# Antibody Fv binders to an archaeal TusA family sulfurtransferase

The site on this archaeal TusA family sulfurtransferase is largely helical and mixes nonpolar side chains with charges of both signs. A binder has to cover the nonpolar surface while finding partners for the charges it buries.

Target sequence: MVEVLDCKGMMCPMPIVQLAKKMRTMKVGDELELLSDDVGSREDVPSWCQRTGNQLVEAKESGGVFSYRIRKLK

Starting Fv: VH: QVQLKQSGPGLVQPSQSLSITCTVSGFSLDDAGFHWVRQSPGKGLEWLGVIWVDGSKSYNTPFTSRLSINKDNSKSQVFFKMNSLQSNDTAIYYCARDDIDLIDGIMYWGQGTLVTVSA VL: DILLTQSPVILSVSPGERVSFSCRASQSSSAYHHWYQQRTNGSPRLLIKYSSMLADGIPSRFSGSGSGTDFTLSINSVESEDIADYYCQQERGLVATFGAGTKLELK

The predicted pose of the binder on its target:
């Protein structure tokens, strides 16, 4: 089961700060789903994954909410 | 503890190339991005570029045509090369490393390499 | 590209005074805003991350605030060891940029 990290209502940098904190508690190979309504997340989440060497598995948008499925690789 | 040790210093003739090696201890090169930043005498910090964990690079736009950043994980070294130096490239050049999460700013800095381009 | 404009260029103060450093971004930002100190002959030192969080080992007399386009670094009681250049910086996506700096000097 993929754990959901709900960051709706948070503005930059808070969704990425929460993502980073949550990833510290996860094991390599685990996945999470990050929810955000901050439009900046569309650049920030893919960039964070690239910078840290983690995988953005899927990104979706519906009704102003962005959903990112991320796999911990490191 | 993390240490970034830079080769140097350097005296460079106009139009020649600059090479600086940054030797990293205390961390794996696979855990962080590595930045290059310069500072002209009496002037501010100027970000030049970065090599990310996956080996991809981002360069500050004015330097794209003459800057090359590489790394060798097996030697724990990051390499900086800049071509076609002129007198206004005289500066202290720093290698620097992101914090562990790569979002917390540039935490670890080398000692700097003074590069002088003769006038 | 985002431009960071720092003001003033020079701040002249006496010990014990409160000072503030201004940094204005050219566009409202979803970026990570940081502050650095650089003493004469030293390497830069991270002071403030995410606009307002103290970096490890930084004295509590330093503080940061701001969002959007306007960011402030403050020292609530300047000490002689605080005489340095101060830089704001943003990280956005895969790139970074610095402001031109503000020099803090003694009166």
């Amino acid at each position: 089961m993929v754990e959901v990290l709900d960051c709706k209502g948070m503005m930059c940098p808070m969704p990425i700060v929460q993502l980073a904190k949550k990833m510290r508690t996860m094991k390599v190979g685990d996945e999470l789903e990050l929810l955000s309504d901050d439009v900046g997340s569309r650049e920030d989440v893919p960039s964070w994954c690239q910078r840290t060497g983690n995988q953005l598995v899927e990104a979706k948008e519906s009704g102003g909410v962005f959903s990112y499925r991320i796999r911990k690789l490191k | 503890q993390v240490q970034l040790k830079q080769s140097g210093p350097g005296l460079v003739q106009p139009s020649q190339s600059l090479s600086i090696t940054c030797t990293v201890s205390g961390f794996s090169l696979d855990d962080a991005g590595f930045h290059w930043v310069r500072q002209s005498p009496g002037k501010g910090l100027e970000w030049l570029g970065v090599i990310w964990v996956d080996g991809s690079k981002s360069y500050n736009t004015p330097f794209t045509s003459r800057l090359s950043i590489n790394k060798d994980n097996s030697k724990s070294q990051v390499f900086f090369k800049m071509n076609s130096l002129q007198s206004n490239d005289t500066a202290i050049y720093y290698c620097a490393r992101d914090d562990i999460d790569l979002i917390d700013g540039i935490m670890y800095w080398g000692q700097g390499t003074l590069v002088t381009v003769s006038a | 590209d985002i431009l960071l404009t720092q003001s003033p260029v020079i701040l002249s103060v006496s010990p014990g005074e409160r000072v503030s450093f201004s940094c204005r971004a050219s566009q409202s930002s979803s970026a990570y805003h940081h502050w650095y100190q650089q003493r004469t002959n030293g390497s830069p030192r991270l002071l403030i991350k995410y606009s307002s969080m103290l970096a490890d080992g930084i004295p509590s007399r330093f503080s940061g605030s701001g969002s959007g386009t306007d960011f402030t670094l403050s020292i609530n009681s300047v000490e002689s060891e605080d005489i340095a250049d101060y830089y704001c910086q943003q990280e956005r996506g895969l790139v970074a940029t610095f402001g031109a700096g503000t020099k803090l000097e003694l009166k």

Binder residues carry H: (heavy) or L: (light) and are numbered sequentially along each chain; target residues have no prefix. Each mutant is made from the parent, the best design so far. All structures and outcomes are computed, and none has been confirmed by experiment.

Mutant 1. H:I103W with L:Y32M looks like a wash for predicted binding. In CDR-H3, isoleucine lies against I16, V17 and W48; the larger tryptophan gives up V17 but reaches D44, S47 and R51. In CDR-L1, methionine keeps P13 and trades I16 for C12. The gains and losses may cancel, and the parent stays.

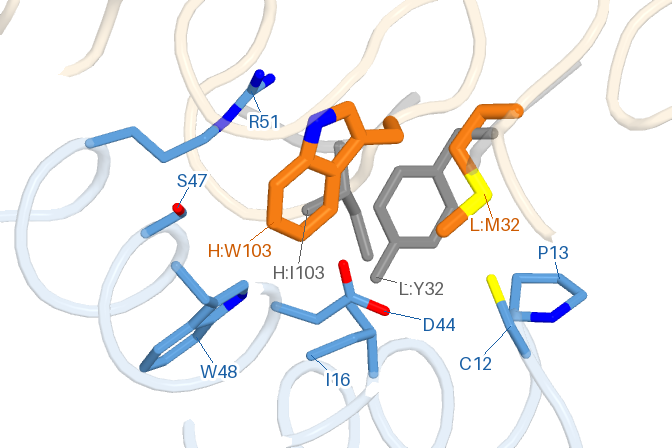
H:I103W and L:Y32M near C12, P13, I16, W48 and R51, with old side chains gray, new ones orange and target residues blue. These views use one predicted model apiece and draw its polar contacts as dashes; the description keeps to bonds found in a majority of the models.

Mutant 2. L:S30E with L:Y32E is predicted to bind worse than the parent. The original CDR-L1 residues cover C12, P13 and I16. The mutant cannot be placed reliably, but two carboxylates would plausibly be costly to bury on this nonpolar patch.

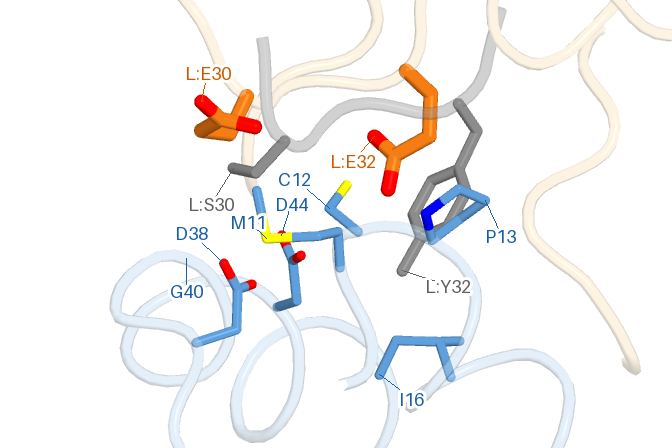
L:S30E and L:Y32E with C12, P13, I16, D38 and D44.

Mutant 3. Relative to the parent, H:W52D with L:Y50N weakens the modelled interaction. The CDR-H2 tryptophan rests on R51, and the CDR-L2 tyrosine on P13 and V17. No dependable pose emerges, though small polar groups presumably cannot replace the broad faces of these rings.

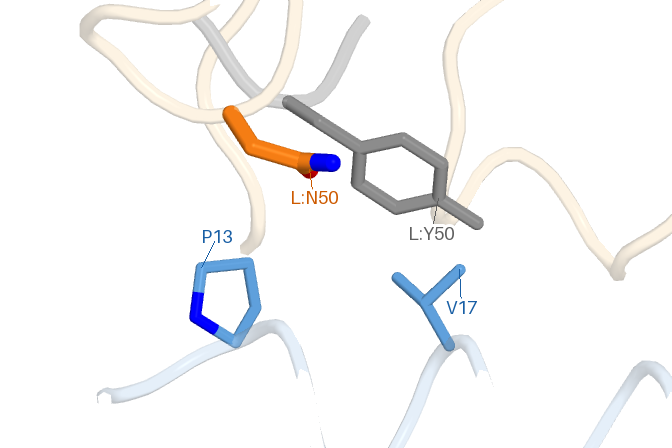
L:Y50N beside P13 and V17.

Mutant 4. With L:S29Y and L:R92N introduced, predicted affinity falls. L:S29 has no stable contact, whereas L:R92 in CDR-L3 forms a salt bridge with E43 that neutral asparagine cannot make. That loss may matter, but the mutant's placement is too uncertain to tell.

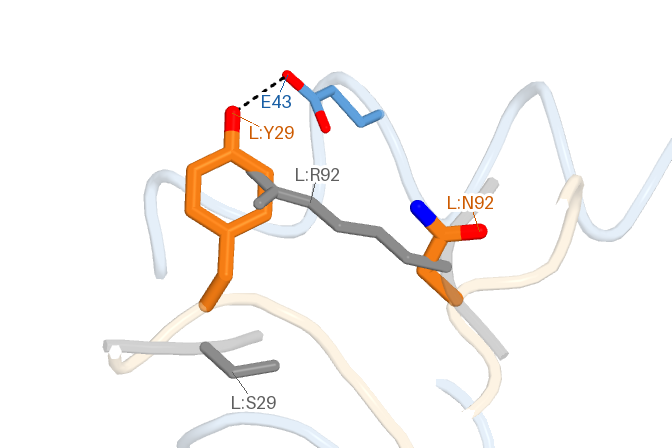
L:R92N and L:S29Y, shown with E43.

Mutant 5. For H:I100V with L:S30T, the computed effect on binding is strongly favorable. H:I100 has no lasting contact, but valine packs against R51 and T52 and hydrogen-bonds to R51 through the backbone. Nearby, H:D101 gains W48 and H:L102 gains V17, so the shorter side chain may let CDR-H3 seat more closely. L:T30 loses hold of C12, which L:A31 picks up, and L:Y32 leaves I16. The credit cannot be divided, and both mutations pass into the new parent.

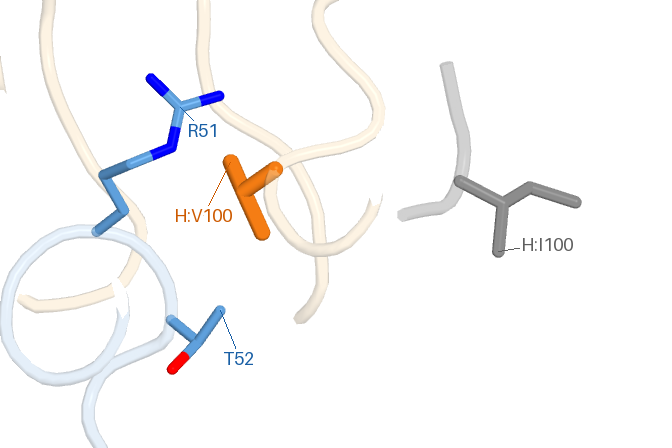
H:I100V with R51 and T52, the parent overlaid on the mutant's pose.

Mutant 6. H:D101L with L:Y50V looks like a step backward in predicted binding. The aspartate pairs with R24, packs on A20 and W48, and makes a backbone hydrogen bond to W48; leucine merely lies against R24. Valine no longer holds P13 or V17. Losing either the charge pair or the ring's reach could account for the drop.

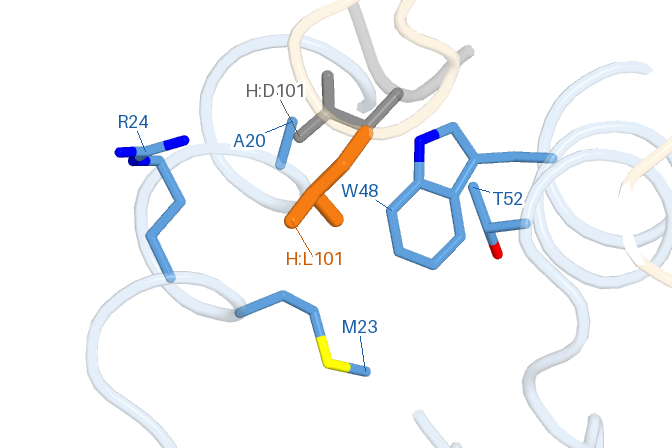
H:D101L among A20, M23, R24, W48 and T52.

Mutant 7. H:S56E with H:K57T is predicted to bind better than the parent. In CDR-H2, serine by now only grazes Q50, while the longer glutamate hydrogen-bonds to it. Position 57 has no steady contact either way, but H:D54 gains a salt bridge with K74. A more negative loop may suit this basic edge of the site. Both mutations are carried forward.

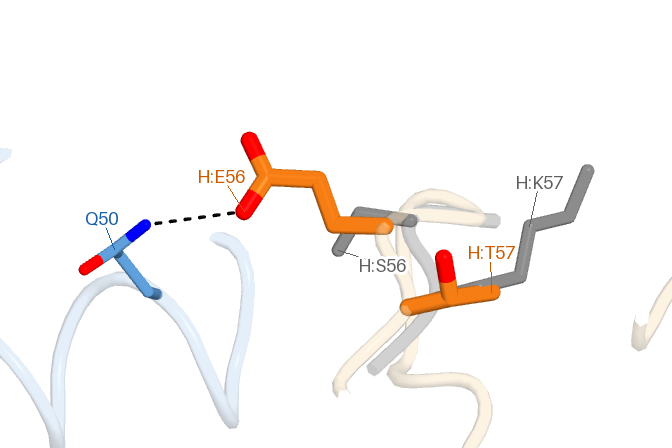
H:S56E and H:K57T, shown with Q50.

Mutant 8. Relative to the parent, H:V53L with L:S52M makes the modelled interaction much weaker. Valine touches both T52 and K74, and leucine keeps only T52. L:52 remains away from the target, while L:L94 loses S47 and H:D99 gains a backbone hydrogen bond to R51. Leucine may fit poorly, though these modest changes hardly explain so large a loss.

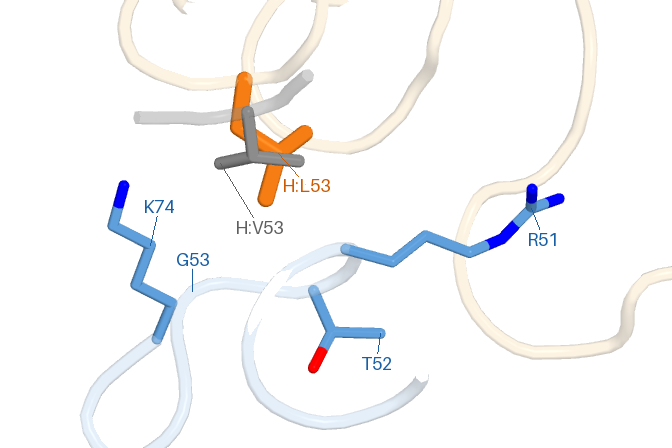
H:V53L near R51, T52, G53 and K74.

Mutant 9. With H:W52L and L:Y32F introduced, predicted affinity falls sharply. In this parent, L:Y32 packs on C12, P13 and D44 and hydrogen-bonds to D44. Phenylalanine lacks the hydroxyl, and leucine offers R51 no aromatic face. Either could matter, but there is no trustworthy pose to check.

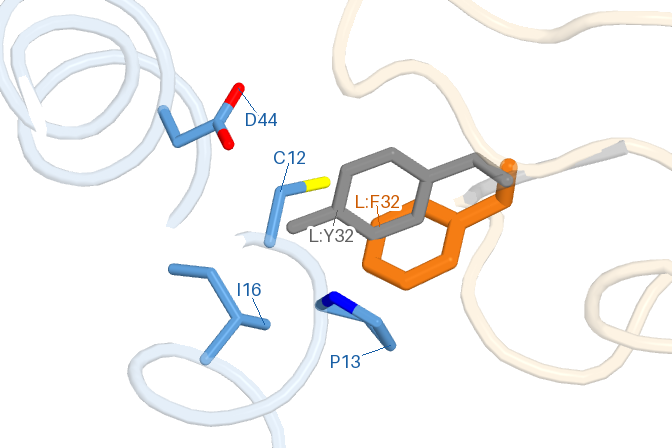
L:Y32F with C12, P13, I16 and D44, the mutant overlaid on the parent's pose.

Mutant 10. For H:V53L with L:Y32F, the computed effect is strongly unfavorable. This time leucine keeps K74 and loses T52, again holding only part of what valine holds. Phenylalanine trades P13 for I16 and stays against D44 without the hydrogen bond. The H:D54 bridge to K74 also goes, and a regained bridge from L:R92 to E43 apparently does not compensate.

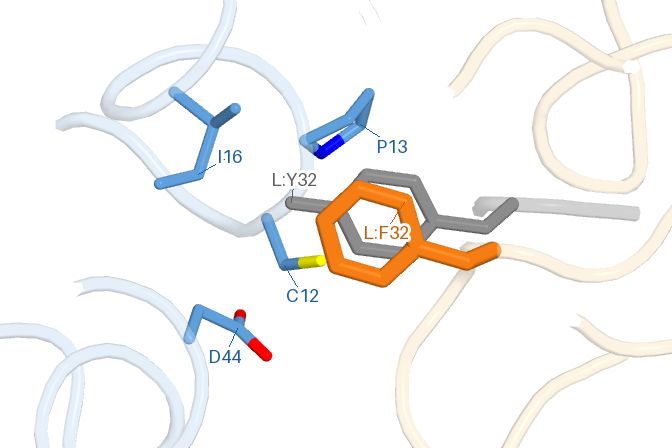
L:Y32F among C12, P13, I16 and D44.

Mutant 11. H:D101E with L:A96G looks like a long step backward in predicted binding. Glutamate preserves the R24 salt bridge and the backbone bond to W48 but loses the packing on A20 and W48. H:L102 also leaves A20 and H:I103 leaves I16, suggesting that the extra methylene displaces the loop. L:96 has no steady contact, although glycine could loosen CDR-L3.

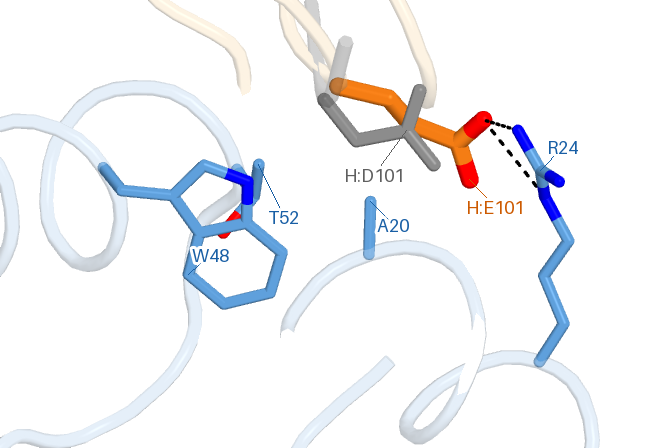
H:D101E with A20, R24, W48 and T52.

Mutant 12. H:W52L with H:D101E is predicted to bind far worse than the parent. Leucine lets go of R51, and glutamate retains only its bridge to R24. The pose shifts: H:D31 and H:D99 make backbone hydrogen bonds to R24, while H:D98 loses its salt bridge and H:V100 its backbone bond to R51. The new bonds seem a poor exchange for that grip on R51.

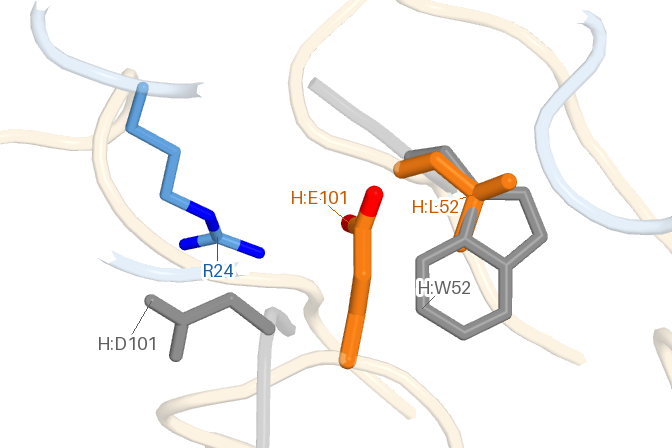
H:D101E and H:W52L with R24, the parent overlaid on the mutant's pose.

Mutant 13. Relative to the parent, H:L102K with L:S51I greatly weakens the modelled interaction. Leucine covers nonpolar V17 and A20; lysine leaves them and lies against R24, whose like charge probably makes it a poor neighbor. H:V100 loses its backbone bond to R51, and H:D101 loses A20. L:51 makes no lasting contact as either residue.

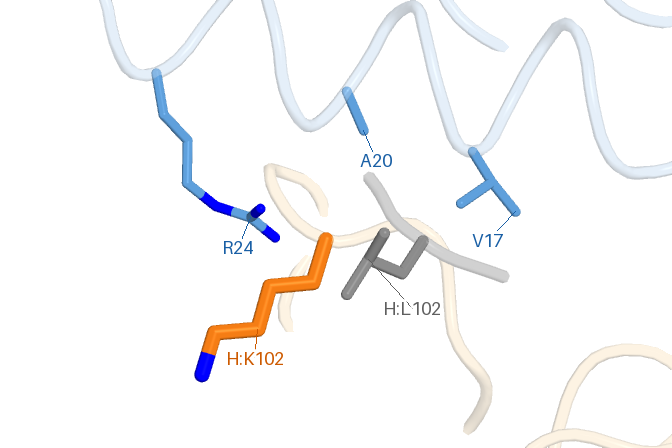
H:L102K near V17, A20 and R24.

Mutant 14. With H:I103R and L:Y50L introduced, predicted affinity drops steeply. Isoleucine now packs on I16 and R51. Arginine gains a salt bridge with D44 but abandons I16 and brings positive charge close to R51, which may cancel the benefit. Leucine at L:50, like valine before it, fails to hold P13 and V17.

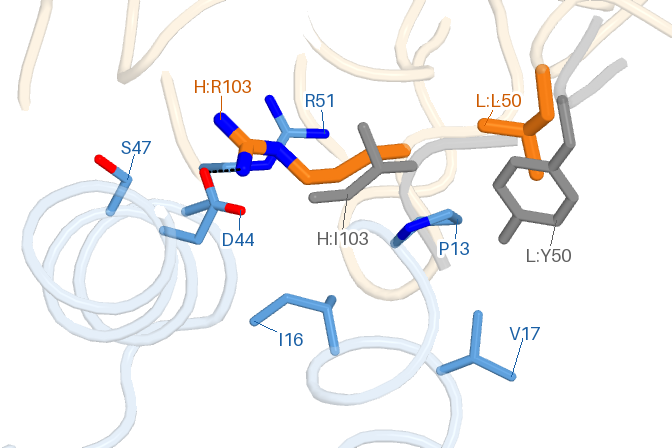
H:I103R and L:Y50L with P13, I16, V17, D44 and R51.

Mutant 15. For H:W52L with H:D54G, the computed effect is strongly unfavorable. The pair removes the ring on R51 and the carboxylate that bridges K74, and glycine may make CDR-H2 more flexible. With no reliable model of the complex, these causes remain inferences.

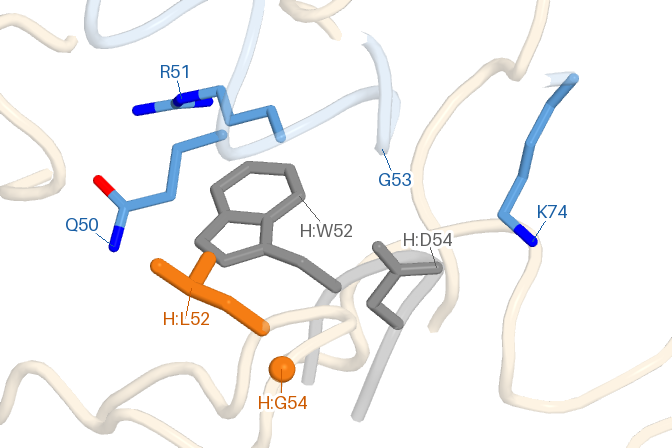
H:W52L and H:D54G near Q50, R51, G53 and K74.

Mutant 16. H:V100H with H:L102Y looks like a major setback for predicted binding. Histidine loses valine's hold on R51 and T52, and tyrosine leaves V17 and A20, only brushing R51 and T52. H:D101 also loses its packing on W48, and H:I103 loses R51. The rings are probably too bulky for this closely seated loop.

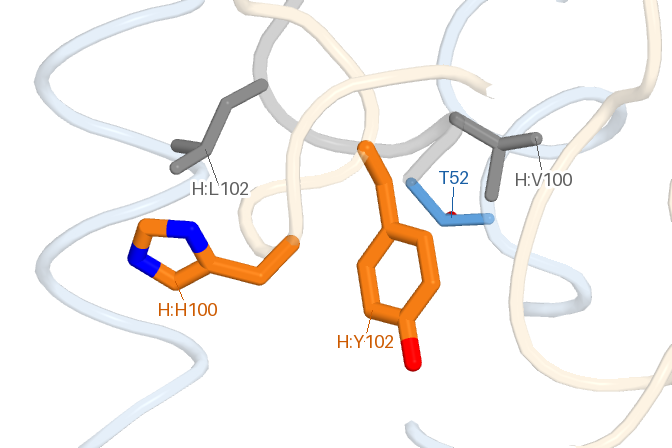
H:V100H and H:L102Y with T52, the parent overlaid on the mutant's pose.

The best design is mutant 7, carrying H:S56E, H:K57T, H:I100V and L:S30T. It is predicted to bind far better than the start, with moderate confidence in the modelled interface.

Final Fv: VH: QVQLKQSGPGLVQPSQSLSITCTVSGFSLDDAGFHWVRQSPGKGLEWLGVIWVDGETSYNTPFTSRLSINKDNSKSQVFFKMNSLQSNDTAIYYCARDDVDLIDGIMYWGQGTLVTVSA VL: DILLTQSPVILSVSPGERVSFSCRASQSSTAYHHWYQQRTNGSPRLLIKYSSMLADGIPSRFSGSGSGTDFTLSINSVESEDIADYYCQQERGLVATFGAGTKLELK

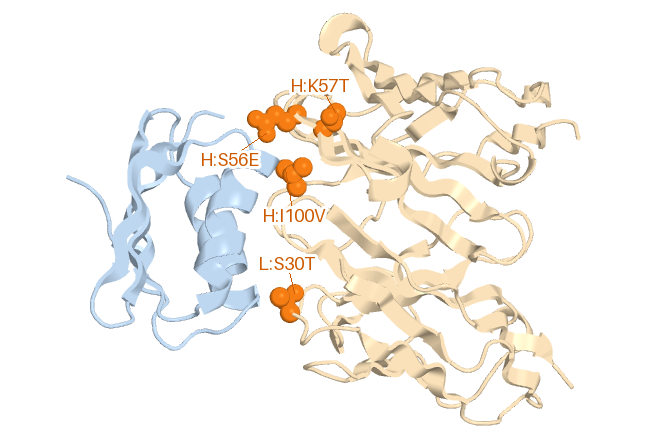
The final complex, target pale blue and binder pale orange, with side chains that differ from the start as orange spheres.

## What this target wants

Every mutant changes two positions, so preferences at single positions are inferred. The predictions favor surrounding R51 with an aromatic face at H:W52, carboxylates at H:D98 and L:E91, and a compact H:V100 whose backbone bonds to it. They also favor acidic partners at the edges: a short H:D101 for R24, H:D54 for K74 and a longer H:E56 for Q50.

The nonpolar stretch from C12 to A20 is best served by H:L102, H:I103 and the tyrosines L:Y32 and L:Y50, with H:V53 covering T52 and K74. There is some latitude, since H:W103 with L:M32 is roughly neutral in the starting design.

The predictions argue against charges on that nonpolar stretch, positive residues beside R24 or R51, smaller replacements for H:W52 or L:Y50, and added bulk at H:53 or H:100 to H:102. Even substitutions as conservative as H:V53L, H:D101E and L:Y32F appear only in mutants with much weaker predicted binding.